Client: The target is a nitroreductase family protein from Peptoniphilus, possibly just one domain of it: MEINNFETLENYGVFDVFSSVRYAPSHKNFQPWRFVLKGSEVHAYMVKSDEDSRSLIDMGVILFYMEEMLKTMGIEKKWTIDLKDDGKYYYIGSFTL

The starting antibody, with VH and VL each numbered sequentially, is: VH: EVQLLESGGDLIQPGGSLRLSCAASGVTLSNKIMSWVRQAPGKGLEWVSIILAFGTTNYADSVKGRFTISRDNSKNTLYLQMHSLRAEDTAVYYCARKRGGIGMDVWGKGTTVTVSS VL: DIVMTQSPSFLSASVGDRVTITCRASQGIGSYLAWYQQKPGKAPKLLIQAASKLRSGVPSRFSGSGSGTEFTLTISSLQPEDFATYYCQQDDYLPFTFGQGTKVEIK

Consultant: All effects on binding are estimated from modeled structures, and none has been tested by experiment.

Client: In which direction does VH G100H push predicted binding?

Consultant: Downward. In the starting design, G100 in CDR-H3 hydrogen bonds through its backbone to the target's S19. With histidine, no reliable bound arrangement emerges, so its contacts are unknown. A loop lying this close to the target may need glycine's small size or flexibility. The starting design remains the template, meaning the best design so far.

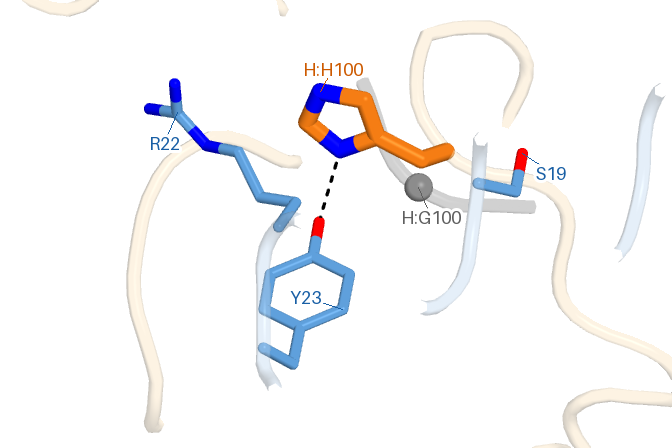
VH G100H beside target S19, R22 and Y23, with the old side chain gray, the new one orange and target residues blue. Here and below, any dashes link polar atoms that lie close in one sampled model; only those that persist from model to model count as bonds in the text.

Client: Good or bad for binding: VH L52F?

Consultant: Bad, by prediction. L52 in CDR-H2 rests against the target's Y23. Phenylalanine might seem a natural partner for that ring, but the mutant cannot be placed on the target with confidence. Perhaps the larger, stiffer side chain does not fit where leucine does.

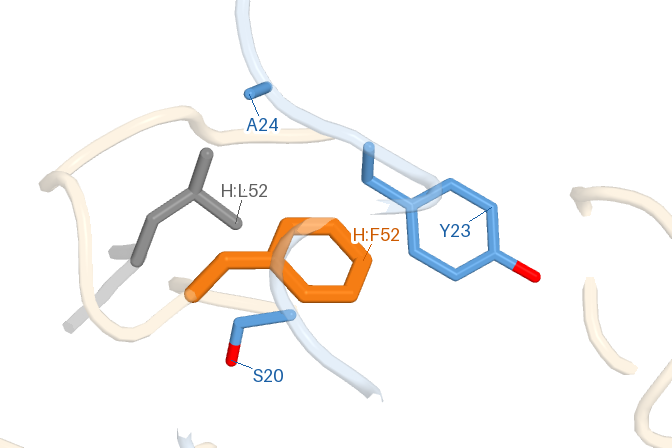
VH L52F with target S20, Y23 and A24.

Client: How does the VH F54R mutant compare with the template in affinity?

Consultant: It is predicted to fall short. F54, also in CDR-H2, nestles among the target's S20, V21, A24, I62, Y65 and M69, a largely hydrophobic pocket. The arginine mutant has no dependable binding geometry. Trading an aromatic ring for a charge that is costly to bury is the likely trouble.

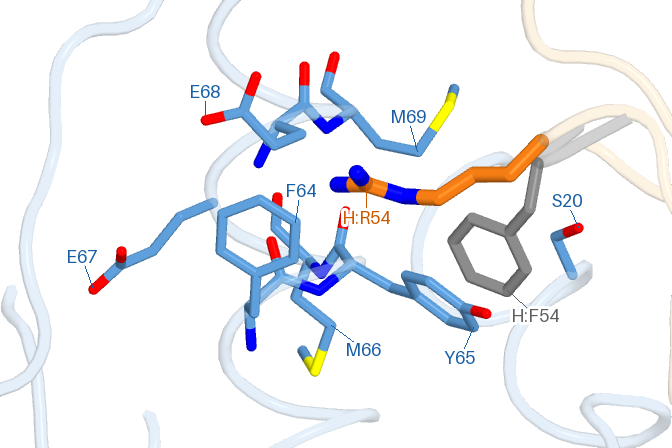
VH F54R, laid onto the earlier design's pose, near target S20, Y65, M66 and M69.

Client: Would you keep the VH K98F mutant or drop it?

Consultant: Keep it; predicted binding improves, and it becomes the template. K98 in CDR-H3 both hydrogen bonds to the target's Y23 and lies against it. Phenylalanine retains only the packing. VL D91 also loses a hydrogen bond to Y23, while VL L94 gains contact with it. I infer that nonpolar surroundings suit this tyrosine well enough to outweigh the lost bonds.

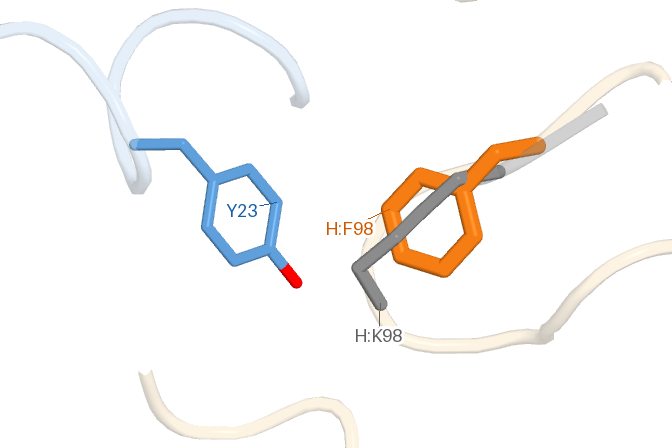
VH K98F with target Y23.

Client: In which direction does VH A53S push binding?

Consultant: Nowhere much, in the prediction. A53 in CDR-H2 makes a backbone hydrogen bond to the target's S20. Serine preserves it, adds a side-chain bond to S20 and touches M69, while VL Y32 gains a bond to the backbone of target M1. New hydrogen bonds may merely replace those made with water. The template keeps alanine.

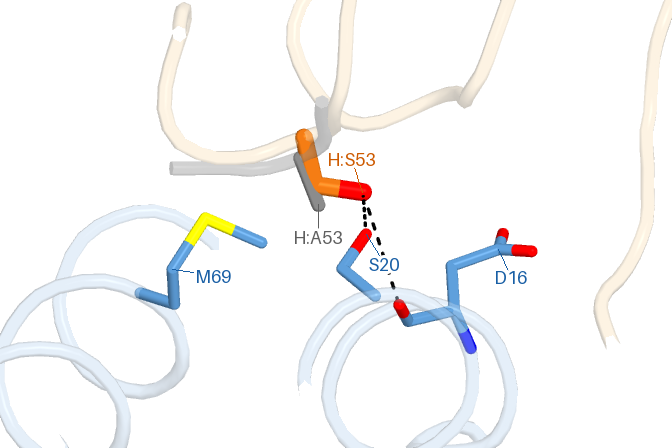
VH A53S with target D16, S20 and M69.

Client: Good or bad for binding: VH R99D?

Consultant: Predicted to be bad. R99 in CDR-H3 forms salt bridges with the target's E10 and D16 and leans on F15. The aspartate mutant yields no trustworthy complex. Presumably a short, negative side chain forfeits those bridges and is repelled by the acidic patch.

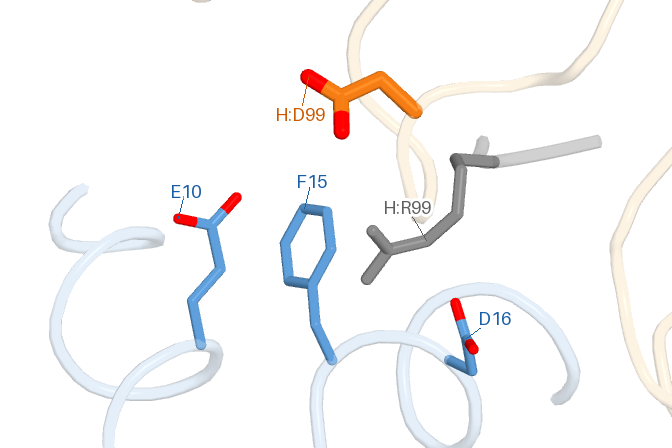
VH R99D with target E10, F15 and D16.

Client: How does the VH N31G mutant compare with the template?

Consultant: Its predicted affinity matches closely. N31 in CDR-H1 lies against the target's M73, whereas glycine only grazes D16 and M69. The asparagine contact seems to contribute little, but removing it gains nothing, so N31 stays.

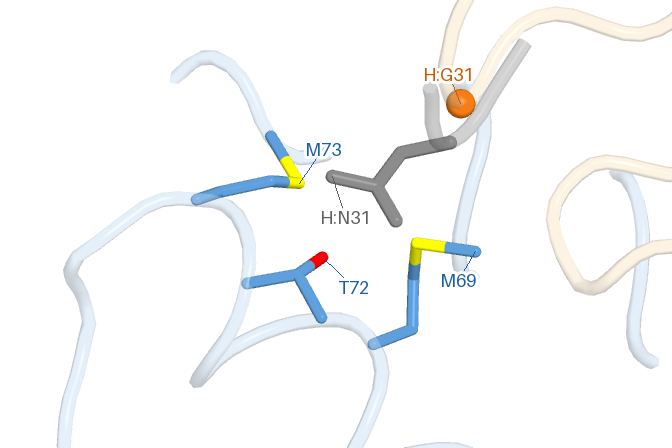
VH N31G with target M69, T72 and M73.

Client: Would you keep the VL Y32A mutant or drop it?

Consultant: Either way; predicted binding hardly shifts. Y32 in CDR-L1 lies along the target's R22 and hydrogen bonds to it, while alanine just brushes that residue. The contacts do not explain why so large a loss is tolerated. The template retains tyrosine.

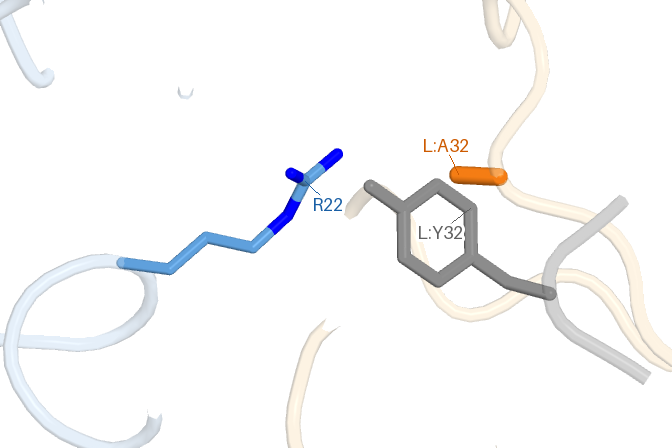
VL Y32A with target R22.

Client: In which direction does VH I102M push binding?

Consultant: Upward, by prediction, so M102 joins F98 in the template. I102 in CDR-H3 contacts the target's F15, whereas methionine reaches I3 and F6. Elsewhere, VH A53 meets target V17, the VH G101 backbone hydrogen bonds to Y23, and VL Y32 settles against I3. A longer, unbranched side chain probably fits the hydrophobic patch near the target's N-terminus better and lets its neighbors close in.

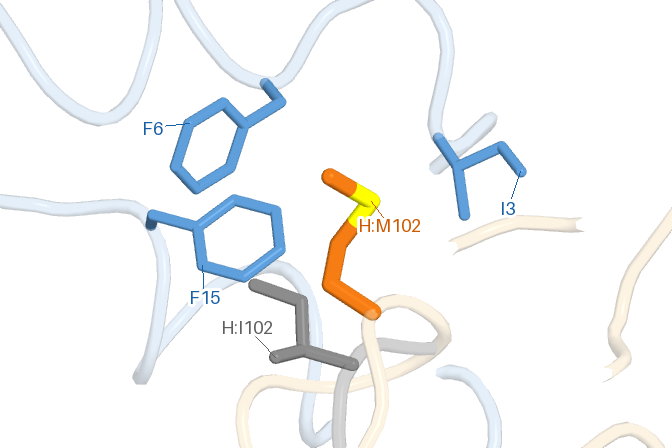
VH I102M with target I3, F6 and F15.

Client: Good or bad for binding: VL Y32N?

Consultant: Bad, according to the model. In the current template, Y32 packs against the target's I3 and R22 and hydrogen bonds to R22. Asparagine keeps only the bond, and VH I33 picks up a contact with target S19. Since alanine is tolerated in the earlier template, the ring is not always needed. It may matter more now that it reaches I3, or a polar amide may fit poorly here. These mutants cannot separate the two possibilities.

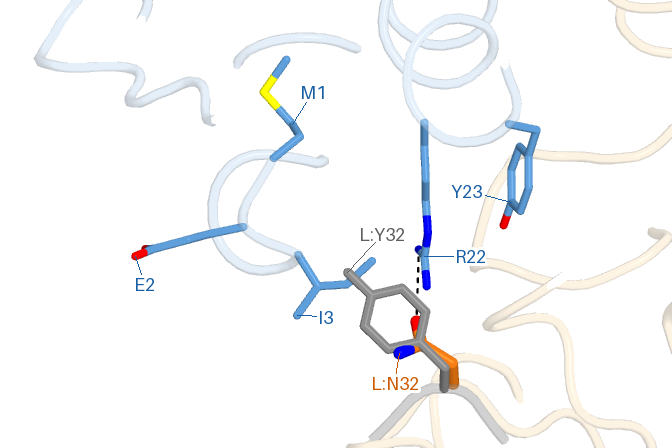
VL Y32N with target M1, E2, I3, R22 and Y23.

Client: How does the VH N31S mutant compare with the template?

Consultant: Its expected affinity is about equal. Asparagine's contact with the target's M73 gives way to glancing touches on D16, M69, T72 and M73. As with glycine, a smaller residue seems to cost little, and the template is unchanged.

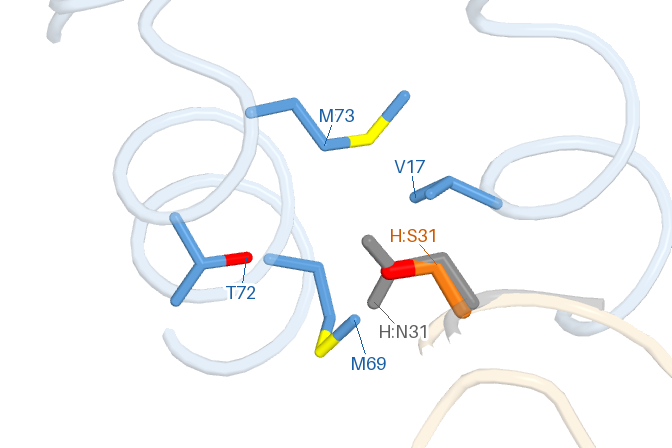
VH N31S with target V17, M69, T72 and M73.

Client: Would you keep the VH R99Y mutant or drop it?

Consultant: Drop it; predicted binding suffers. Tyrosine retains the contact with the target's F15, adds F6 and hydrogen bonds to E10, but the salt bridges to E10 and D16 disappear. VH K32 also loses touch with D16. Together with the aspartate result, this suggests that positive charge matters here and that extra aromatic packing does not replace it.

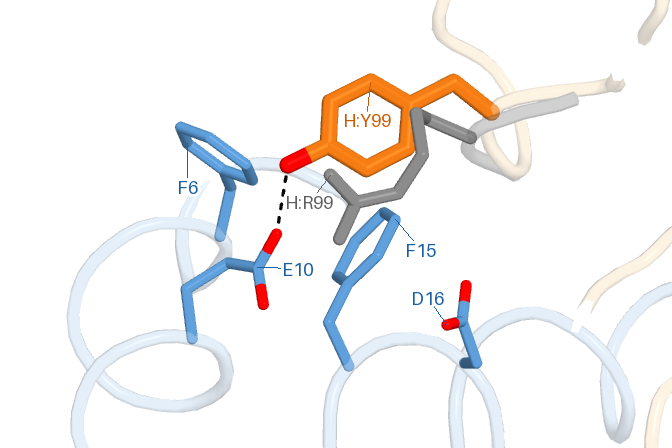
VH R99Y with target F6, E10, F15 and D16.

Client: In which direction does VL F96M push binding?

Consultant: It stays put in the prediction. F96 in CDR-L3 touches the target's Y23, while methionine makes no consistent contact with the target. Other binder residues surround Y23, which may make this contact dispensable. F96 remains in the template.

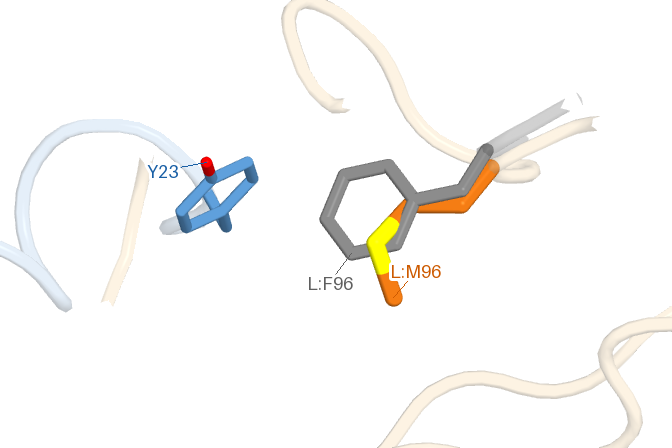
VL F96M with target Y23.

Client: Good or bad for binding: VH F54W?

Consultant: Good, by prediction, and the template takes this edit too. F54 by now contacts the target's V17, S20, V21, I62, Y65, M66 and M69. Tryptophan holds all of these except M66, and nearby VH L52 gains contact with S20 and A24. The broader ring plausibly fills the pocket better and reseats CDR-H2. A preference for hydrophobic bulk would also account for arginine's poor result.

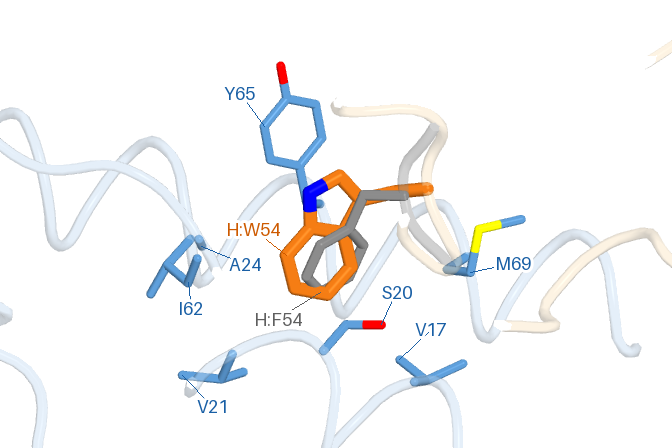
VH F54W with target V17, S20, V21, A24, I62, Y65 and M69.

Client: How does the VH N31F mutant compare with the template?

Consultant: It falls short in predicted affinity. N31 now rests on the target's M69 and M73, and phenylalanine keeps both and adds T72. The contacts alone do not explain the decline. Since glycine and serine are tolerated, the position may simply accommodate bulk poorly.

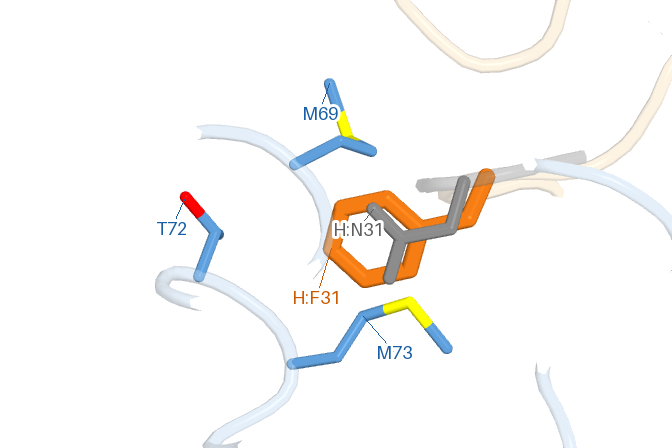
VH N31F with target M69, T72 and M73.

Client: Which design is best overall?

Consultant: The one carrying VH K98F, I102M and F54W. It is predicted to bind far better than the starting design, with moderate confidence in the modeled interface. Its sequence is: VH: EVQLLESGGDLIQPGGSLRLSCAASGVTLSNKIMSWVRQAPGKGLEWVSIILAWGTTNYADSVKGRFTISRDNSKNTLYLQMHSLRAEDTAVYYCARFRGGMGMDVWGKGTTVTVSS VL: DIVMTQSPSFLSASVGDRVTITCRASQGIGSYLAWYQQKPGKAPKLLIQAASKLRSGVPSRFSGSGSGTEFTLTISSLQPEDFATYYCQQDDYLPFTFGQGTKVEIK

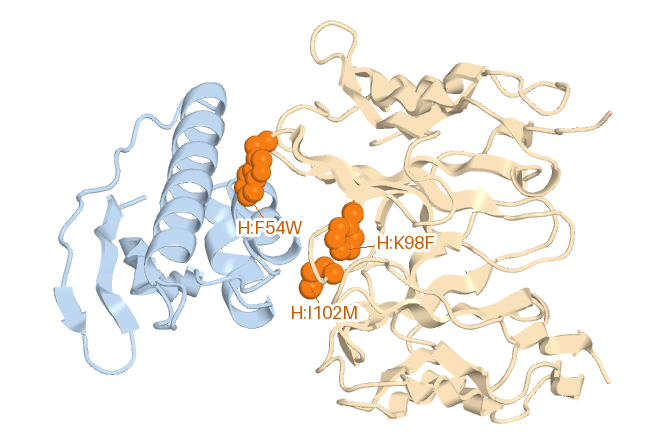
The whole final complex, with the target pale blue, the binder pale orange and side chains that differ from the start as orange spheres.

Client: What does this target want from a binder?

Consultant: The predictions favor well-fitted hydrophobic side chains alongside a positive charge. VH 54 does best with a large aromatic, tryptophan, in the pocket formed by the target's V17, V21, I62, Y65 and M69. VH 98 favors phenylalanine against target Y23, and VH 102 favors flexible methionine on the I3, F6 and F15 patch. VH 99 needs its arginine, facing target E10 and D16. Tyrosine is the safer choice at VL 32, beside target I3 and R22, while VH 53 and VL 96 tolerate the modest edits tried.

The predictions argue against putting a charge in the VH 54 pocket, removing or reversing the charge at VH 99, and placing asparagine at VL 32. They also discourage adding rings indiscriminately: VH 100 is better left as glycine, VH 52 as leucine, and VH 31 small.